A tryptophan sits at one end of the helical surface that this nanobody is modelled to cover on its target, a bacterial MarR family protein. All structures and binding outcomes here come from computation, not measurement.

Target sequence: MVCVAVAMRDTTGVRIARVYDAYQASDGYRVLVDRLWPRGVSRAAARIDDWAKNLAPSASLRRWFGHEPARFEAFRRFYIEELLSNPAAEEDRRRVLAHPMVTLLYAASTTKHNHAIVLREFLIRGGATAES

Starting nanobody: QVQLVESGGGLVQAGGSLRLSCAASGSSISIYTGGWYRQAPGKQRELVAAIDPDGVIFYADSVKGRFTISRDNAKNTVYLQMNSLKPGDTAVYYCNLKRDTRRLIYAYWGQGTQVTVSS

Structure prediction before any mutation:
Amino acid sequence: MVCVAVAMRDTTGVRIARVYDAYQASDGYRVLVDRLWPRGVSRAAARIDDWAKNLAPSASLRRWFGHEPARFEAFRRFYIEELLSNPAAEEDRRRVLAHPMVTLLYAASTTKHNHAIVLREFLIRGGATAES
Amino acid sequence: QVQLVESGGGLVQAGGSLRLSCAASGSSISIYTGGWYRQAPGKQRELVAAIDPDGVIFYADSVKGRFTISRDNAKNTVYLQMNSLKPGDTAVYYCNLKRDTRRLIYAYWGQGTQVTVSS
């Protein structure tokens, strides 16, 4: 048996901010990680460098979650399932991690129970491995 | 080493039912999130249903109300009961077990079982 593990990576800094928060020069590469373009945001004003739609949870999963705190731990597990099984998500992940500093932008008003928290954890750990 | 064997697929007429089984060996399923995925030709693999270690269940909107995921820890098996089947449910169905630790994500997949729904 070979335990294939994804090592935690410290080479890319990954931060989270709401898309409506003020731009900061220290943000580095600014990536929108929502499936839909946020309301009231012009592309020029938001200074978004990339729109990584395939790193967002599916519409079904997002609706099921509904930002309910009691569902957050299950949501985390199901969202990681989606990220690991989607080749387009892997392409987006690789592109995003090519930068030394990344800020993940999201529109949701909740700051404690949202997908960007989960995505940050996923990105700094890398992808899935098989246990044996 | 965890091994997964899917069974229960086949050809069925629209409106019919099938029950998929995913028998695991090498570890207890109780510590894993169990999932069923499907992939139709030319399409991306999609999560259909999942059950986490705490028993919390998720269904994709396309199957909600028609499909039921369950597990039997004594038989070490995850099930997908599929009712009211539609031609659009035609796909290879894959069982998966995943466990996310603080440092590692472990994942195991079955080889898949074909489900074909004729109109």

Residues are numbered sequentially along each chain, without an antibody numbering scheme. At the start, the binder's CDR2 lies against the target's Trp64, Arg77 and Phe78, while CDR3 reaches Glu81, Leu84 and Arg125. Each candidate mutates the working design, the best so far, and is compared with it.

## Candidate 1

If we introduce D52N and Y106F, we see looser predicted binding. In CDR2, Asp52 forms a salt bridge with the target's Arg77 and rests against Phe78; in CDR3, Tyr106 only grazes the target's Thr129. The candidate has no reliable pose, so neither mutation can be singled out.

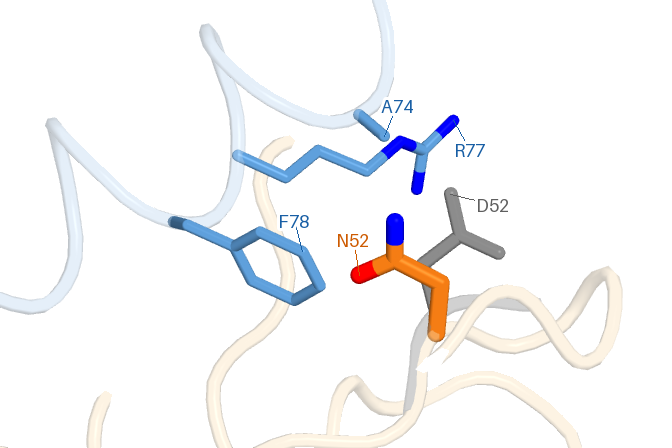
D52N beside the target's Ala74, Arg77 and Phe78, with the old side chain gray, the new one orange and target residues blue. Only one of the repeated predictions is pictured each time, with dashes for its possible hydrogen bonds; some don't hold up in repeat predictions, and the text doesn't count them.

## Candidate 2

If T33N is applied, predicted binding goes down. Thr33 in CDR1 packs against the target's Phe78. Asparagine is more polar and may suit that ring less well in this setting, but there is no dependable pose to check.

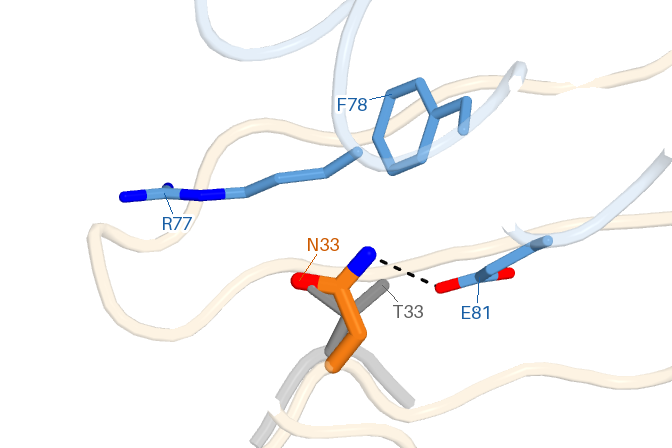
T33N with the target's Arg77, Phe78 and Glu81.

## Candidate 3

When you put Y32N into the binder, predicted affinity roughly holds. Tyr32 in CDR1 has no stable target contact to lose, although the candidate's own pose is uncertain. The starting nanobody remains the working design.

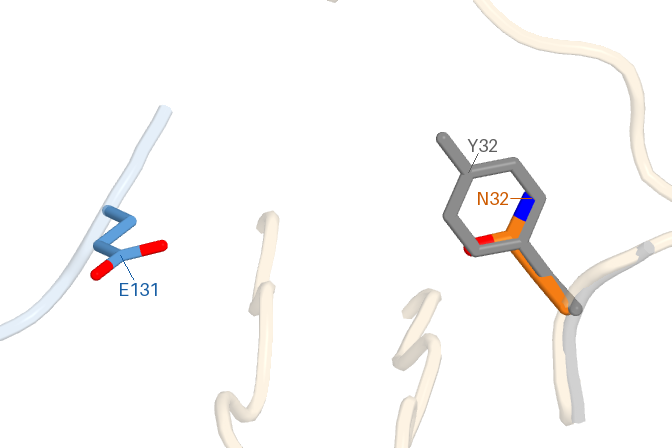
Y32N with the target's Glu131.

## Candidate 4

If we introduce T33N and K98Y, we see much tighter predicted binding. Lys98 in CDR3 forms a salt bridge with the target's Glu81 and touches Leu84. Tyr98 gives up the charge but lies across Arg77, Ile80, Glu81 and Leu84, and hydrogen bonds to the Arg77 backbone. The binder's residue 33 moves from Phe78 to Arg77.

Since T33N alone is unfavorable, the gain appears to need the tyrosine, whose broad ring can cover the helix, though the two may cooperate. Both carry forward.

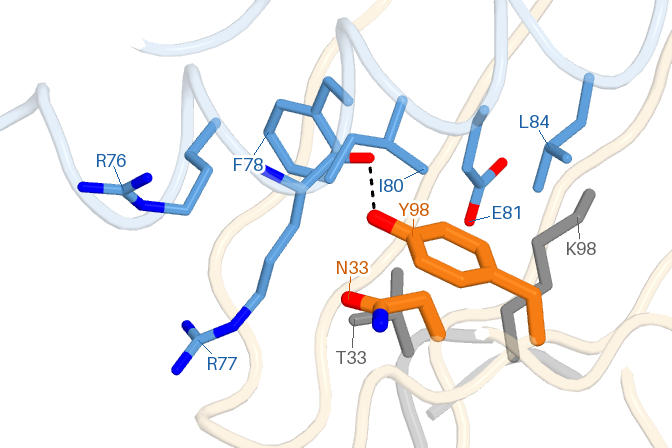
K98Y and T33N with the target's Arg77, Phe78, Ile80, Glu81 and Leu84.

## Candidate 5

If Y98E and A107I are applied, predicted binding goes down sharply. No trustworthy pose emerges. Glutamate removes the ring and could repel the target's Glu81, while isoleucine adds bulk in CDR3 where Ala107 just brushes the target's Cys3 and Leu84. Either could be responsible.

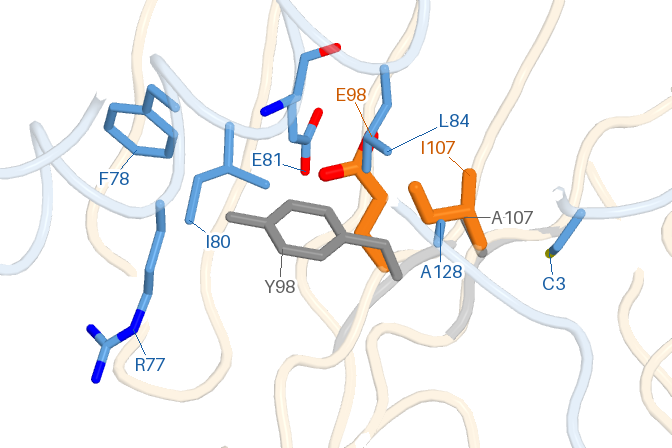
Y98E and A107I laid onto the earlier design's pose, with the target's Cys3, Arg77, Glu81 and Leu84.

## Candidate 6

When you put G34A and L104G into the binder, predicted affinity rises. Residue 34 in CDR1 only skims the target's Glu81, before and after. In CDR3, Gly104 gives up the leucine's contact with the target's Thr129, and the binder's Thr101 gains a backbone hydrogen bond to Arg125. Glycine may let the loop settle differently, but the two effects cannot be separated. Both join the working design.

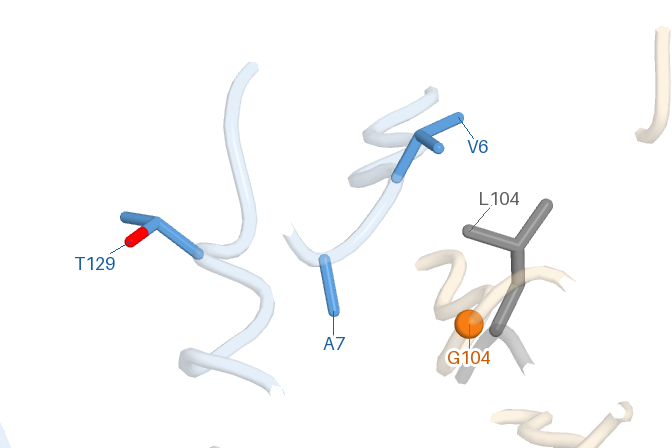
L104G with the target's Val6, Ala7 and Thr129.

## Candidate 7

If we introduce N96R and Y98N, we see much looser predicted binding. In CDR3, Arg96 comes closer to the target's Glu81, and Asn98 hydrogen bonds to it, but the tyrosine's contacts with Arg77, Ile80 and Leu84 vanish. The binder's Gly35 and Tyr37 each lose a hydrogen bond to Glu81. New polar contacts seem a poor exchange for that coverage.

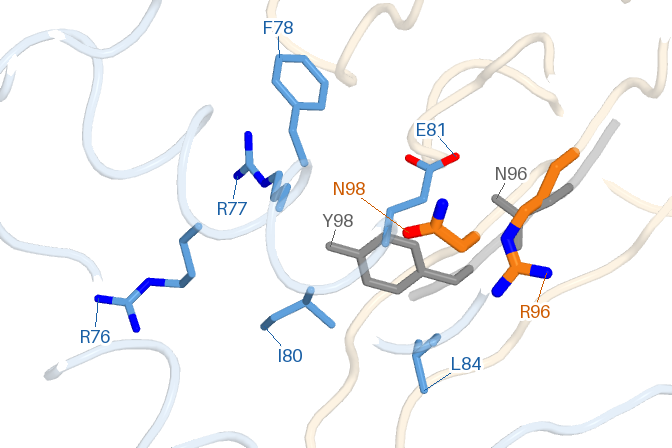
Y98N and N96R with the target's Arg77, Ile80, Glu81 and Leu84.

## Candidate 8

If F58I and Y98T are applied, predicted binding goes down steeply. In CDR2, Ile58 keeps the phenylalanine's contacts with the target's Leu61, Trp64 and Phe78 but misses Ser60. Thr98 reaches only Glu81 and Leu84. Both replace a ring with a smaller, branched side chain, and new contacts from the binder's Asn33 evidently do not compensate.

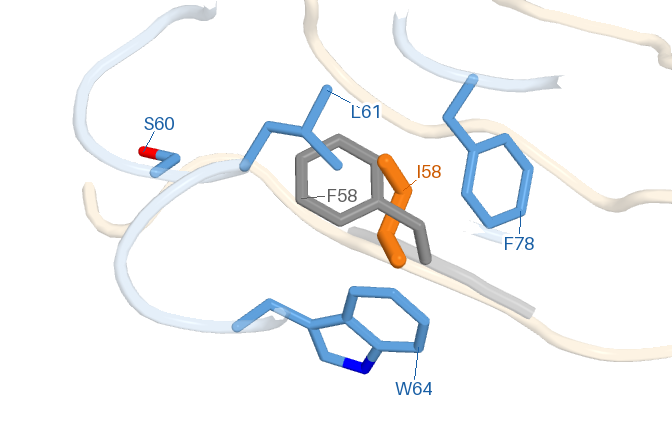
F58I with the target's Ser60, Leu61, Trp64 and Phe78.

## Candidate 9

When you put Y98R and A107S into the binder, predicted affinity falls a long way. Arg98 touches the target's Leu84 and hydrogen bonds to the Glu81 backbone, but forms no salt bridge and leaves Arg77 and Ile80. Ser107 only grazes the target's C-terminal tail. The lost helix coverage is a plausible cause, though the serine may contribute.

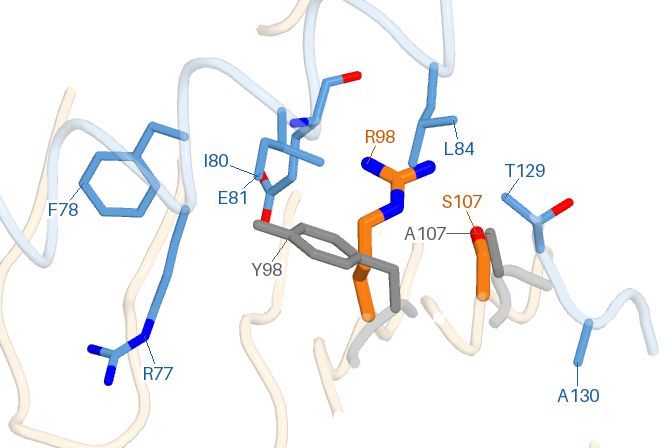
Y98R and A107S with the target's Arg77, Ile80, Glu81, Leu84 and Thr129.

## Candidate 10

If we introduce N33E and A107M, we see far looser predicted binding. Asn33 lies against the target's Arg77, which might attract a glutamate, but the acidic Glu81 is also near. Methionine lengthens a side chain that has little target contact. Without a credible pose, the cause stays open.

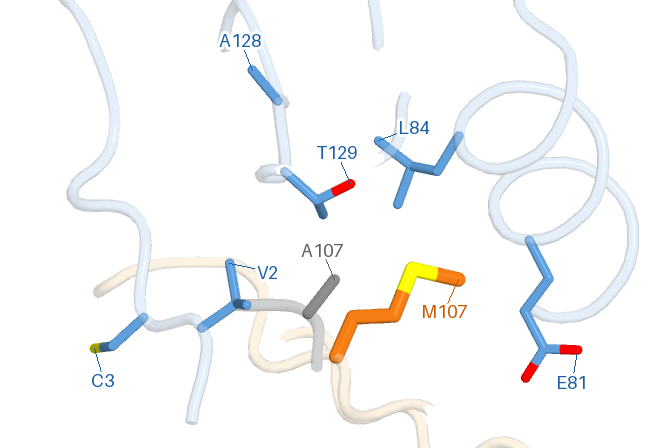
A107M with the target's Cys3, Glu81, Leu84 and Thr129.

## Candidate 11

If A107M is applied alone, predicted binding goes down. Met107 packs against the target's Glu81 and Leu84, which alanine does not, but the binder's Tyr98 loses its hydrogen bond to Arg77 and Gly35 loses its bond to Glu81. The added bulk appears to displace better contacts. The milder drop suggests that N33E adds to the previous candidate's loss.

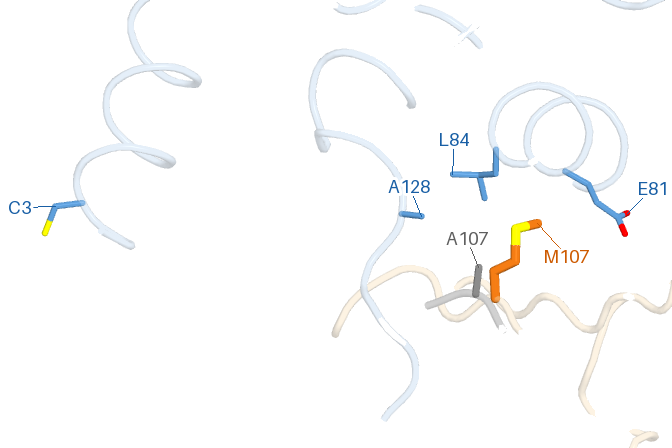
A107M with the target's Cys3, Glu81, Leu84 and Ala128.

## Candidate 12

When you put V56F and F58W into the binder, predicted affinity falls sharply. Val56 and Phe58 in CDR2 both already meet the target's Trp64 and Phe78. Enlarging the two together may overcrowd this patch, although the pose is too uncertain to tell.

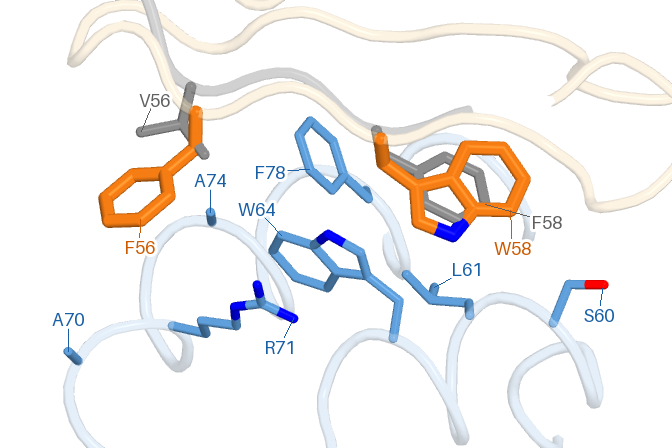
F58W and V56F with the target's Leu61, Trp64, Ala74 and Phe78.

## Candidate 13

If we introduce D52T, we see tighter predicted binding. Thr52 gives up the salt bridge to the target's Arg77 but still packs against Arg77 and Phe78, and the binder's framework Leu47 gains contact with Glu81. A small, neutral side chain with a methyl group may be easier to bury beside Phe78 than a carboxylate. D52T carries forward.

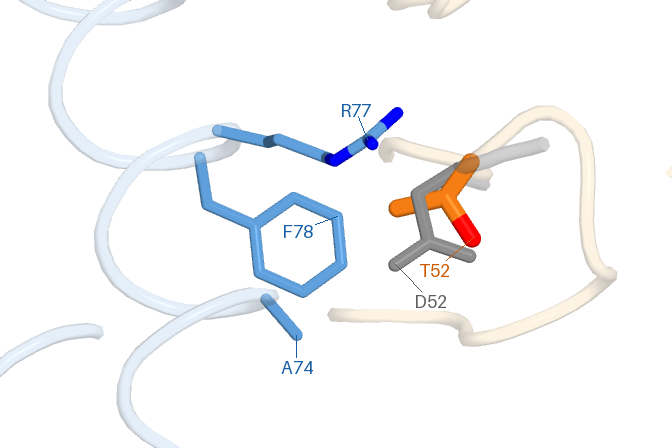
D52T with the target's Ala74, Arg77 and Phe78.

## Candidate 14

If A50G and Y98F are applied, predicted binding goes down markedly. Gly50 in CDR2 loses most of the alanine's contact with the target's Phe78, and neighboring contacts shift. Phe98 covers the same four target residues as tyrosine but has no hydroxyl to bond with the Arg77 backbone. Either small deletion could matter.

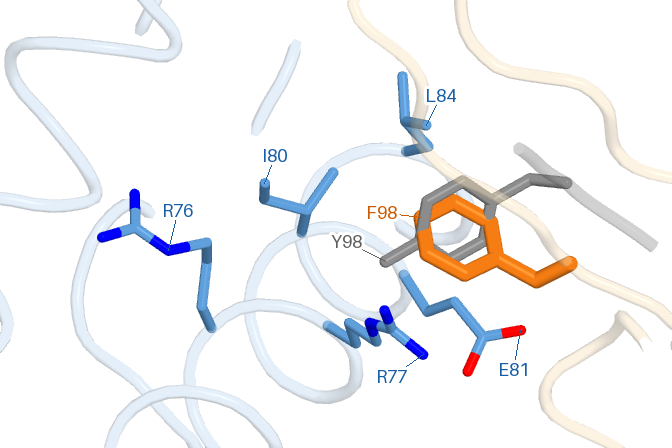
Y98F with the target's Arg77, Ile80, Glu81 and Leu84.

## Candidate 15

When you put F58L into the binder, predicted affinity falls steeply. Leu58 still meets the target's Leu61, Trp64 and Phe78 but loses Ser60. In the binder's framework, Leu47 loses contact with Glu81 and Glu82, and Trp109 with Leu84. This single mutation suggests that hydrophobicity is not enough, and that the ring's shape helps seat the wider interface.

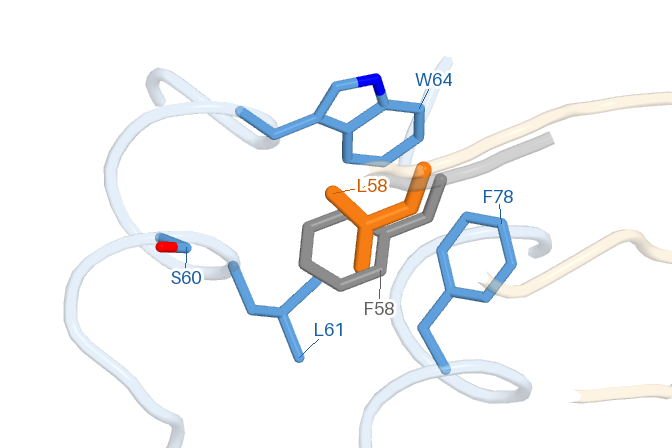
F58L with the target's Ser60, Leu61, Trp64 and Phe78.

## Candidate 16

If we introduce A50R and N96D, we see much looser predicted binding. Arginine may crowd the spot where Ala50 meets the target's Phe78, and Asp96 brings a negative charge near the target's Glu81. With no reliable pose, both explanations are tentative.

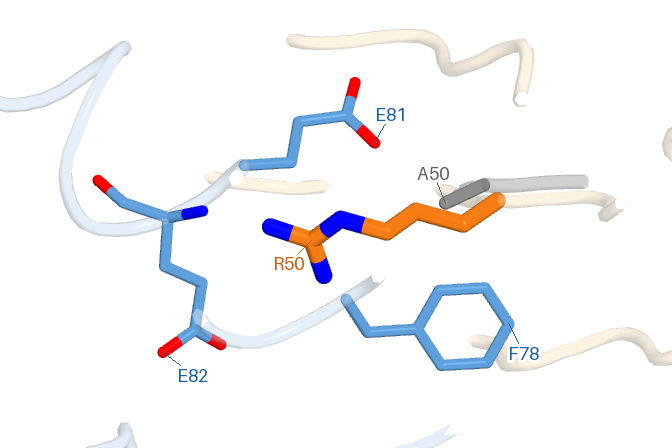
A50R with the target's Phe78, Glu81 and Glu82.

## What the target wants

The best design is candidate 13, which carries T33N, G34A, D52T, K98Y and L104G. Its modelled interface is confident, and its predicted binding is far stronger than at the start.

Final nanobody: QVQLVESGGGLVQAGGSLRLSCAASGSSISIYNAGWYRQAPGKQRELVAAITPDGVIFYADSVKGRFTISRDNAKNTVYLQMNSLKPGDTAVYYCNLYRDTRRGIYAYWGQGTQVTVSS

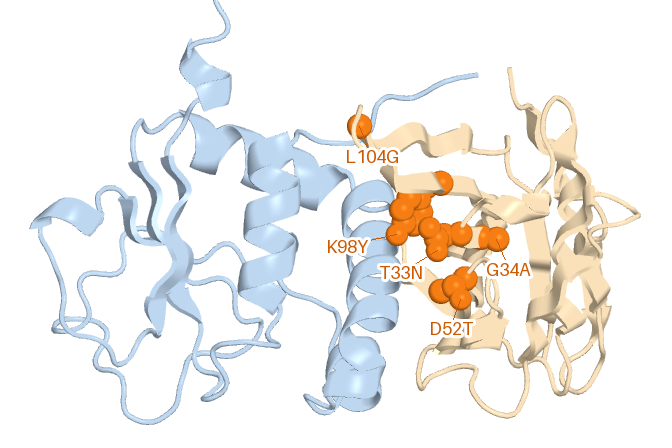
The final complex, with the target pale blue, the binder pale orange and side chains that differ from the start as orange spheres.

The predictions favor two aromatic anchors on the binder. Tyr98 covers the target's Arg77, Ile80, Glu81 and Leu84 and bonds to the helix backbone; every candidate replacing it fares much worse, though each carries a second mutation. Phe58 fits against the target's Ser60, Leu61, Trp64 and Phe78, where leucine is a poor substitute.

Around the target's Phe78, the predictions favor compact, neutral side chains: the binder's Ala50, Thr52 and Val56. Asn33 is supported only alongside Tyr98, and Ala34 and Gly104 only as a pair. At the edges, the binder's Asp61 and Asp100 form salt bridges with Arg63 and Arg125, and Ile105 packs against Leu84 and Phe122, though none of the three is tested by mutation.

The predictions argue against extra bulk at binder position 107, enlarging 56 and 58 together, and trading either anchor ring for a smaller or charged side chain. Along the Arg77 to Leu84 stretch of helix, they favor close packing over matching the target's charges.